The target is a bacterial DUF2442 domain-containing protein, or possibly one domain of it: MLTEGAVINVVGAEYLHNYMLKVSFSDGAARVIDFGAFLSKSFHPQIRRYLDKSKFITFSVENGDLVWGECDLCFPVADLYENNIC

The starting binder is a nanobody, numbered sequentially along its chain: QVQLVESGGGLVQAGGSLRLSCVVSGSISNIERLGWYRQAPGKQRELVAAILSNGEEVYVDSVKGRFTISKDNAKKTVYLQMNSLKPEDTADYFCNLRRAGPRSTSVWGQGTQVTVSS

Computed backbone of the complex, before any changes:
Amino acid sequence: MLTEGAVINVVGAEYLHNYMLKVSFSDGAARVIDFGAFLSKSFHPQIRRYLDKSKFITFSVENGDLVWGECDLCFPVADLYENNIC
Amino acid sequence: QVQLVESGGGLVQAGGSLRLSCVVSGSISNIERLGWYRQAPGKQRELVAAILSNGEEVYVDSVKGRFTISKDNAKKTVYLQMNSLKPEDTADYFCNLRRAGPRSTSVWGQGTQVTVSS
Repeated sequence: MLTEGAVINVVGAEYLHNYMLKVSFSDGAARVIDFGAFLSKSFHPQIRRYLDKSKFITFSVENGDLVWGECDLCFPVADLYENNIC
Repeated sequence: QVQLVESGGGLVQAGGSLRLSCVVSGSISNIERLGWYRQAPGKQRELVAAILSNGEEVYVDSVKGRFTISKDNAKKTVYLQMNSLKPEDTADYFCNLRRAGPRSTSVWGQGTQVTVSS
């Protein structure tokens, strides 16, 4: 749980399998997050394109954020930290 | 500190083959992804092929069955064997490495040009 006033950044991400990433945070926490349901339920072609594995694995950590492309797909850090992606 | 140096690009006739090499200098521990991207004039860079830490190989659909990624750990080299080349494969090809763990980083090579003529 994030506390008010705390600054938490994404510091790393590691592909596990399927659409699952292990996301590491600046406070030492790590979360295993399944992006599969979010991607599969979206009606937006720009989001659904990340069901293609060759596109999904191009994620990067930029300035404390987990991003795909130029934030074509990106999530608030708090949502990743609390695993609130659905 | 890691550096990537690509080689093996050039001019080739359609239907021909090329083998790209990427030599990794420096530490190769904790590699999460090692592979190849390409960028054609006026287009965004796209993944071509990669080897993931779990051993999985990933290819963009347009190269499946024609390109094969491989690595040689003793030589610290990753290869891209490109067969049945088409003019649409013309691009700058870049080697890319991403490290696993809480300090994941991404390293790019300078690229090698592949030109496929008809």

All structures and outcomes here are predictions from modelling, and none has been checked by experiment.

## Mutant 1: S106H

S106, in the binder's CDR3, has no steady contact with the target. Histidine in its place brings a large predicted loss relative to the parent, meaning the best design so far. The mutant has no reliable pose, so contacts cannot explain the loss, and the starting design remains the parent.

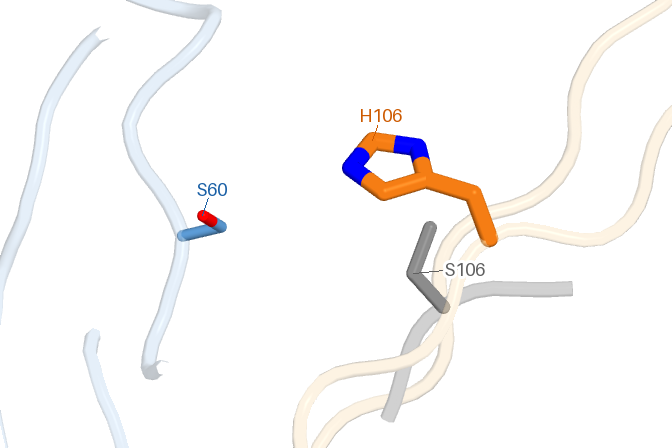
S106H near target S60, with the old side chain gray, the new one orange and target residues blue. These views use one predicted model apiece and draw its polar contacts as dashes; some don't hold up in repeat predictions, and the text doesn't count them.

## Mutant 2: E32H and L52N

In CDR1, E32 lies against target E14 and Y15 and hydrogen-bonds to the Y15 backbone. In CDR2, L52 rests on target Y15 and I57. The mutant is a far poorer predicted binder and cannot be placed with confidence. Polar asparagine may suit that hydrophobic patch badly, but the histidine could also be responsible.

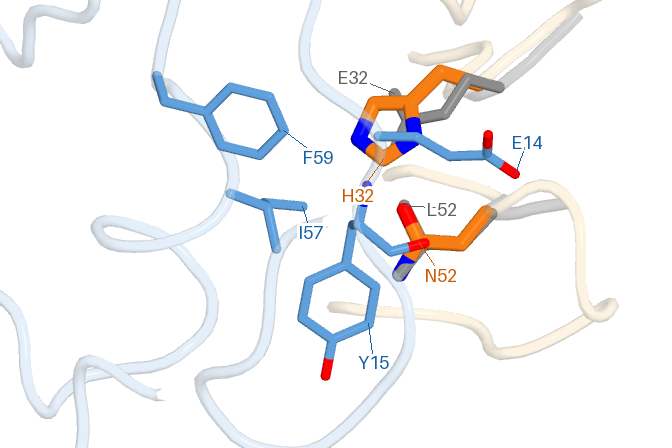
E32H and L52N laid onto the parent's pose, near target E14, Y15, I57 and F59.

## Mutant 3: N54L and R98I

N54 in CDR2 hydrogen-bonds to the backbone of target L16. R98 in CDR3 bonds to the backbone of target I57 and F59 and leans on F59. This pair comes out far behind in the prediction, with no dependable pose. Neither new side chain can form hydrogen bonds, which may account for the loss.

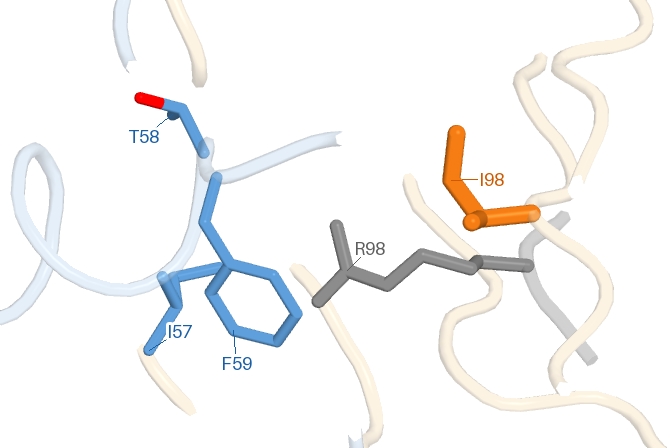
R98I beside target I57, T58 and F59.

## Mutant 4: S104K

S104 in CDR3 only grazes target V11, G12 and A13. With lysine here, the nanobody is predicted to bind more weakly. Its placement is uncertain, though a long, charged side chain may be awkward to fit in this version of the loop.

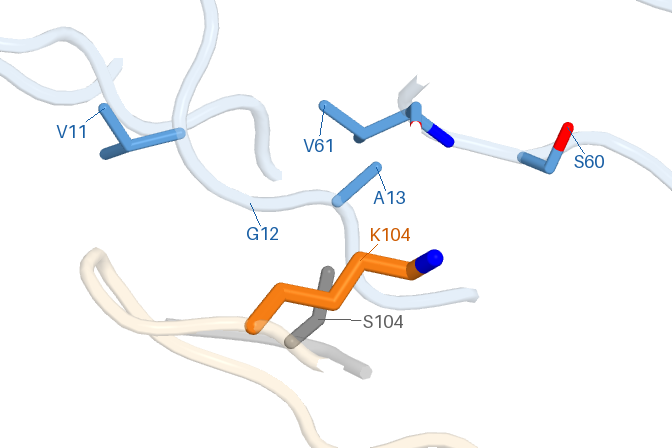
S104K near target V11, G12, A13, S60 and V61.

## Mutant 5: A50S

A50 in CDR2 makes faint contact with target I57. Serine is predicted to be damaging, and no clear pose emerges. The added hydroxyl may lack a bonding partner beside the hydrophobic isoleucine. The parent is still the starting design.

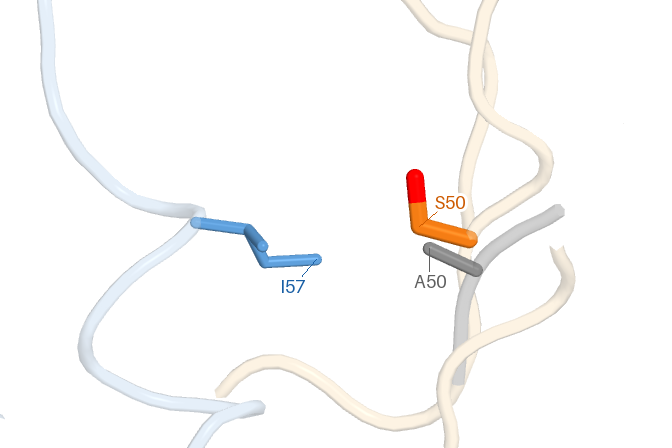
A50S next to target I57.

## Mutant 6: R98N, A100I and S106H

All three sites are in CDR3. R98 holds the backbone of target I57 and F59, A100 touches target E14, and S106 has no regular partner. Together the mutations give a predicted gain, and this mutant becomes the parent.

N98 only brushes target F59 and S60, but I100 covers both G12 and E14, and H106 settles against S60. In CDR1, E32 now reaches target F59, while R33 gains contact with I57 and a hydrogen bond to the T58 backbone. Shortening residue 98 may let the loops sit differently, although no single mutation can be credited. S106H was a large predicted loss alone, so its effect appears to depend on its neighbors.

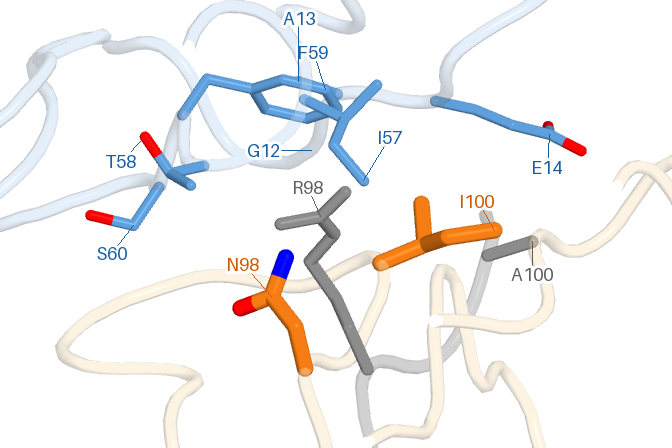
R98N and A100I with target G12, E14, I57, F59 and S60.

## Mutant 7: L52R and S53D

In CDR2, L52 sits on target Y15 and I57, and S53 hydrogen-bonds to target E14. The prediction puts this mutant far behind, without a trustworthy pose. Either mutation could be at fault: arginine brings charge to a hydrophobic patch, and aspartate may repel the target's glutamate.

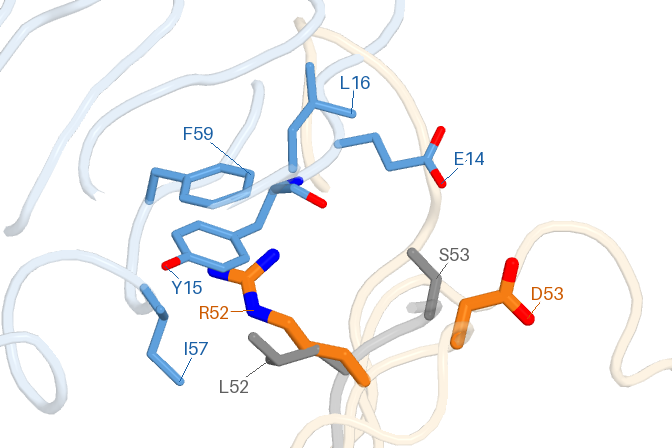
L52R and S53D laid onto the parent's pose, near target E14, Y15 and I57.

## Mutant 8: G101Y and T105G

Both CDR3 residues make only glancing contacts, G101 with target V11, G12 and V61, and T105 with target S60 and V61. The mutant is a better predicted binder and takes over as parent.

Y101 lies against target G12, G105 just skims V61, and the binder's P102 loses its contact with V11. A target glycine leaves backbone exposed for a flat ring to cover, and glycine at 105 may ease the loop's approach. Their contributions cannot be separated here.

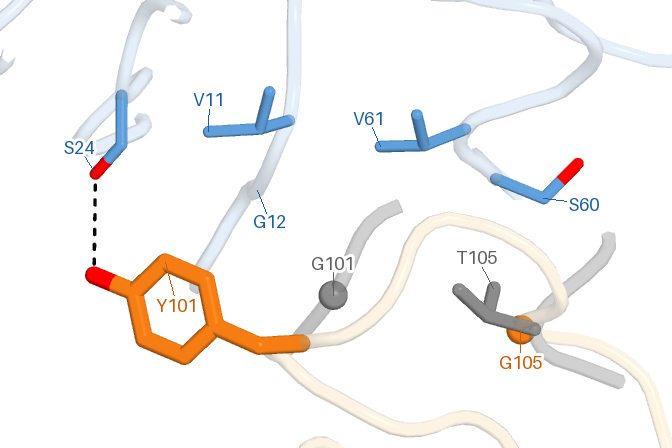
G101Y and T105G near target V11, G12, S60 and V61.

## Mutant 9: S104K

In the current parent, S104 has no consistent target contact. This time lysine is predicted to be tolerated, with essentially no change, and the parent is kept. K104 finds no partner either, and the binder's E32 loses its bond to the target Y15 backbone. The remodelled loop probably leaves room for a lysine that did not fit in mutant 4.

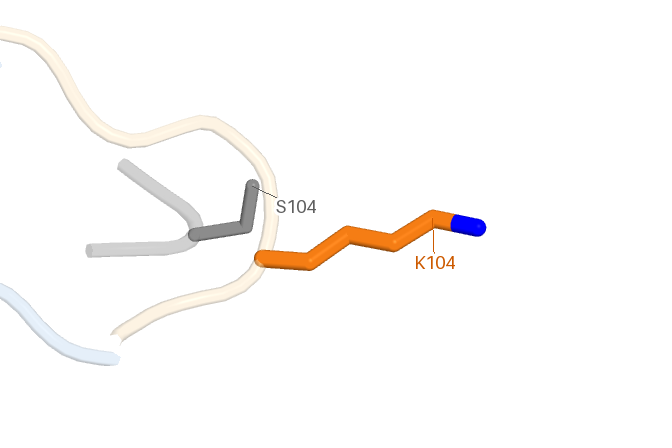
S104K, with no target residue close enough to draw.

## Mutant 10: E32N

E32 hydrogen-bonds to the backbone of target Y15 and touches F59. The asparagine mutant is predicted to bind more tightly and becomes the parent.

N32 keeps both contacts and adds a bond to the target A13 backbone. An amide can both donate and accept hydrogen bonds, which likely suits the exposed edge of this strand, and it also removes a negative charge near target E14. Elsewhere, the binder's N98 bonds to target S60, R103 pairs backbones with target N63, and framework L47 meets target T58. The bond from binder S53 to target E14 is lost.

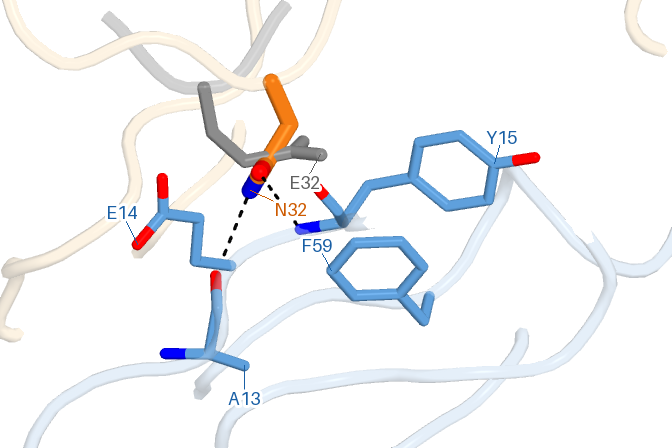
E32N with target A13, E14, Y15 and F59.

## Mutant 11: N98V

N98 now hydrogen-bonds to target S60. Valine causes a large predicted loss. V98 has no lasting contact, framework Y37 and L47 leave target T58, and R103 loses its backbone bond to target N63. The binder's N54 gains contact with target Y15, but that does not compensate. The polar side chain at 98 seems to help position much of the interface.

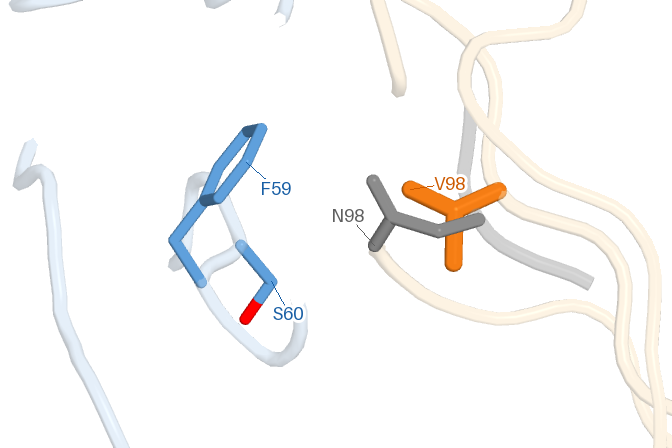
N98V near target F59 and S60.

## Mutant 12: G105V

In this parent, the G105 backbone hydrogen-bonds to the backbone of target V61 and also to E62. With valine, the nanobody is predicted to bind far more weakly.

V105 makes no steady contact, and binder N98, Y101 and R103 lose their holds on target S60, G12 and N63, although binder S53 gains a bond to the target Y15 backbone. A branched side chain probably prevents the close approach glycine allows, consistent with the marginal contacts of the earlier threonine.

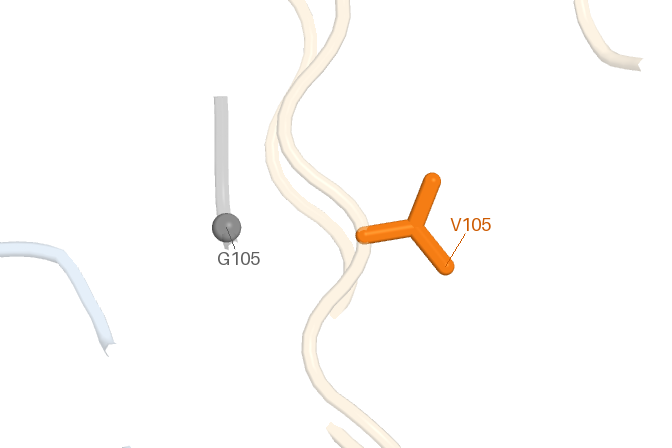
G105V with the parent laid onto the mutant's pose, and no target residue close enough to draw.

## Mutant 13: N32I and N98T

N32 bonds to the backbone of target A13 and Y15 and touches F59, while N98 bonds to target S60. Replacing both is predicted to be severely damaging, and the pose is unresolved. Isoleucine cannot reproduce the amide's bonds, and threonine, though polar, may be too short to reach its partner. Either could explain the loss.

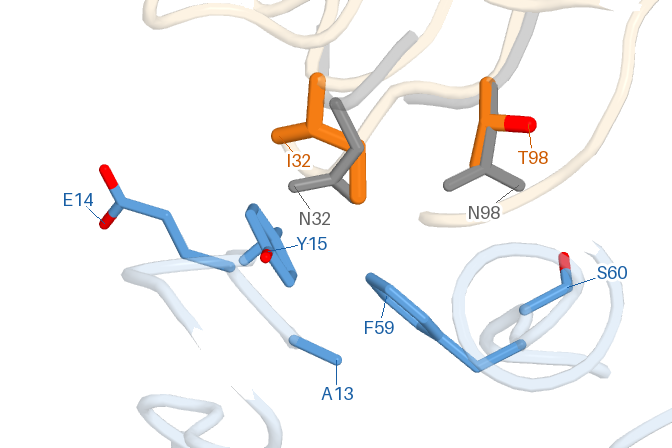
N32I and N98T laid onto the parent's pose, near target A13, Y15, F59 and S60.

## Mutant 14: Y101G, R103Y and S104R

Along CDR3, Y101 covers target G12, R103 pairs backbones with target N63, and S104 hydrogen-bonds to target E62. The triple mutant is a much poorer predicted binder.

G101 and Y103 merely graze target V11, and R104 barely reaches V61. Binder G105 also loses its backbone bond to V61, and L47 leaves target T58. The loop appears to slip from its position, so a tyrosine two places along does not rescue the contacts, but no one mutation can be blamed.

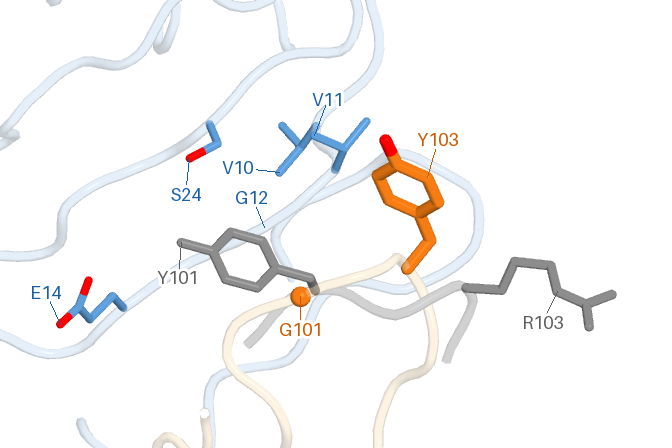
Y101G and R103Y near target V11, G12 and E14.

## Mutant 15: I100L

I100 forms a backbone-to-backbone hydrogen bond with target A13 and rests on E14. Its isomer leucine comes out far behind in the prediction.

L100 scarcely touches A13. Binder Y101 shifts from target G12 to V11, N32 loses its bond to target Y15, and L47 leaves target T58. Isoleucine branches at the beta carbon, which favors an extended backbone and may hold this segment in shape to pair with the target strand.

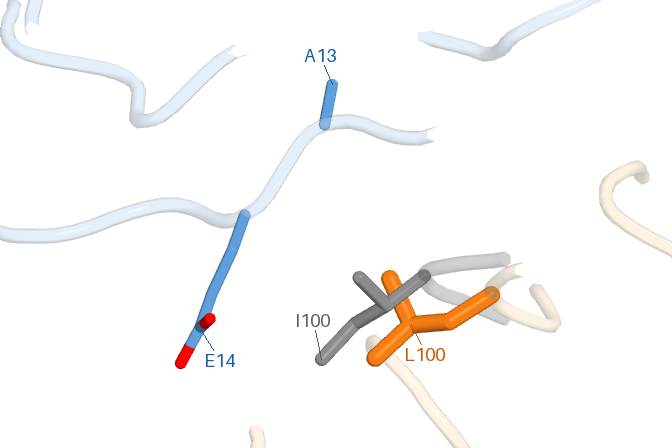
I100L beside target A13 and E14.

## Mutant 16: P102S and S104K

P102 lightly touches target V11 and V61, and S104 hydrogen-bonds to target E62. The pair is predicted to be advantageous, making this mutant the parent.

S102 remains peripheral, but K104 bonds to target N63, R103 lies against N63, and the H106 backbone bonds to target E62. The framework contact from L47 to target T58 is lost, as is that from binder V58 to target K53. Removing proline may free the loop to fit more closely. S104K was never a predicted gain by itself in earlier parents, so it cannot take sole credit.

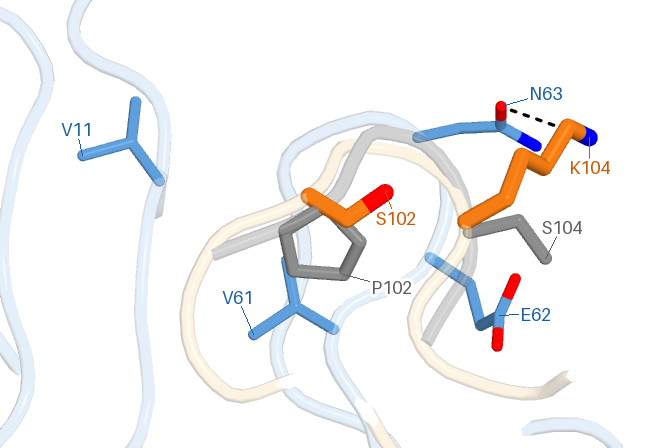
P102S and S104K near target V11, V61, E62 and N63.

## Mutant 17: L52P and K104E

L52 rests on target Y15 and I57, and K104 hydrogen-bonds to target N63. The result is a large predicted loss, and the parent stands.

P52 keeps both of leucine's partners, while E104 only brushes target V61. The salt bridge from binder E56 to target K53 disappears, along with the N98 bond to target S60 and the R103 side-on contact with N63. New contacts from binder N54 to target Y15 and L16, and from L47 to T58, do not make up for this. Proline may distort CDR2, glutamate may be repelled by target E62, or both.

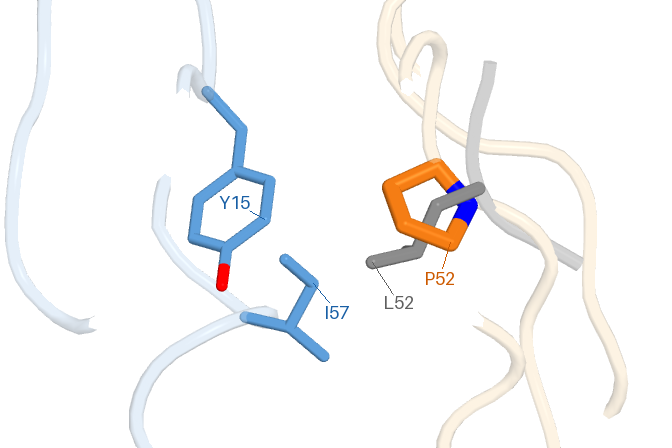
L52P with target Y15 and I57.

## The resulting design

The best design is mutant 16, which carries E32N, R98N, A100I, G101Y, P102S, S104K, T105G and S106H. It is a far better predicted binder than the start, with a confidently modelled interface.

Its sequence is: QVQLVESGGGLVQAGGSLRLSCVVSGSISNINRLGWYRQAPGKQRELVAAILSNGEEVYVDSVKGRFTISKDNAKKTVYLQMNSLKPEDTADYFCNLNRIYSRKGHVWGQGTQVTVSS

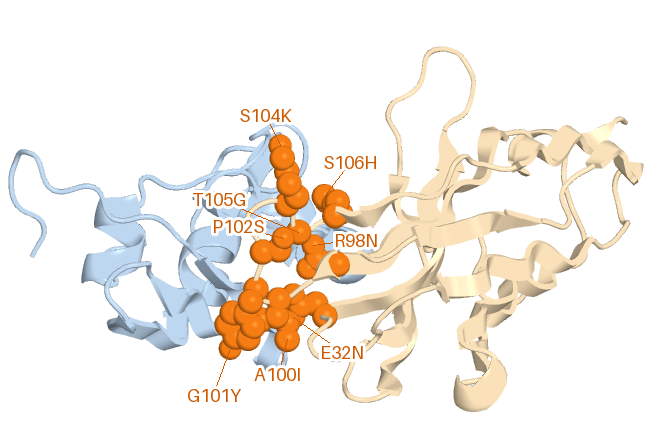
The final complex, with the target pale blue, the binder pale orange and side chains that differ from the start as orange spheres.

## What this target wants

The predictions favor a binder that hydrogen-bonds to exposed backbone on two target stretches, G12 to Y15 and I57 to N63. On the first, they favor a neutral amide at binder position 32, beta-branched isoleucine at 100 and, less certainly, an aromatic ring at 101. On the second, they favor asparagine at 98 to reach target S60 and glycine at 105 to bring the backbone close to V61 and E62. Binder R33, R103 and H106 add further bonds along this stretch, while the value of lysine at 104 or histidine at 106 depends on the surrounding loop.

Around target Y15, S54, I57 and T58, the favored design keeps nonpolar or aromatic side chains at binder positions 37, 47, 50, 52 and 58, with E56 pairing with target K53. The predictions argue against valine at 98 or 105, leucine at 100 and serine at 50. More tentatively, since these came in combinations, they also disfavor polar or charged residues at 52 and acidic residues facing target E14 or E62.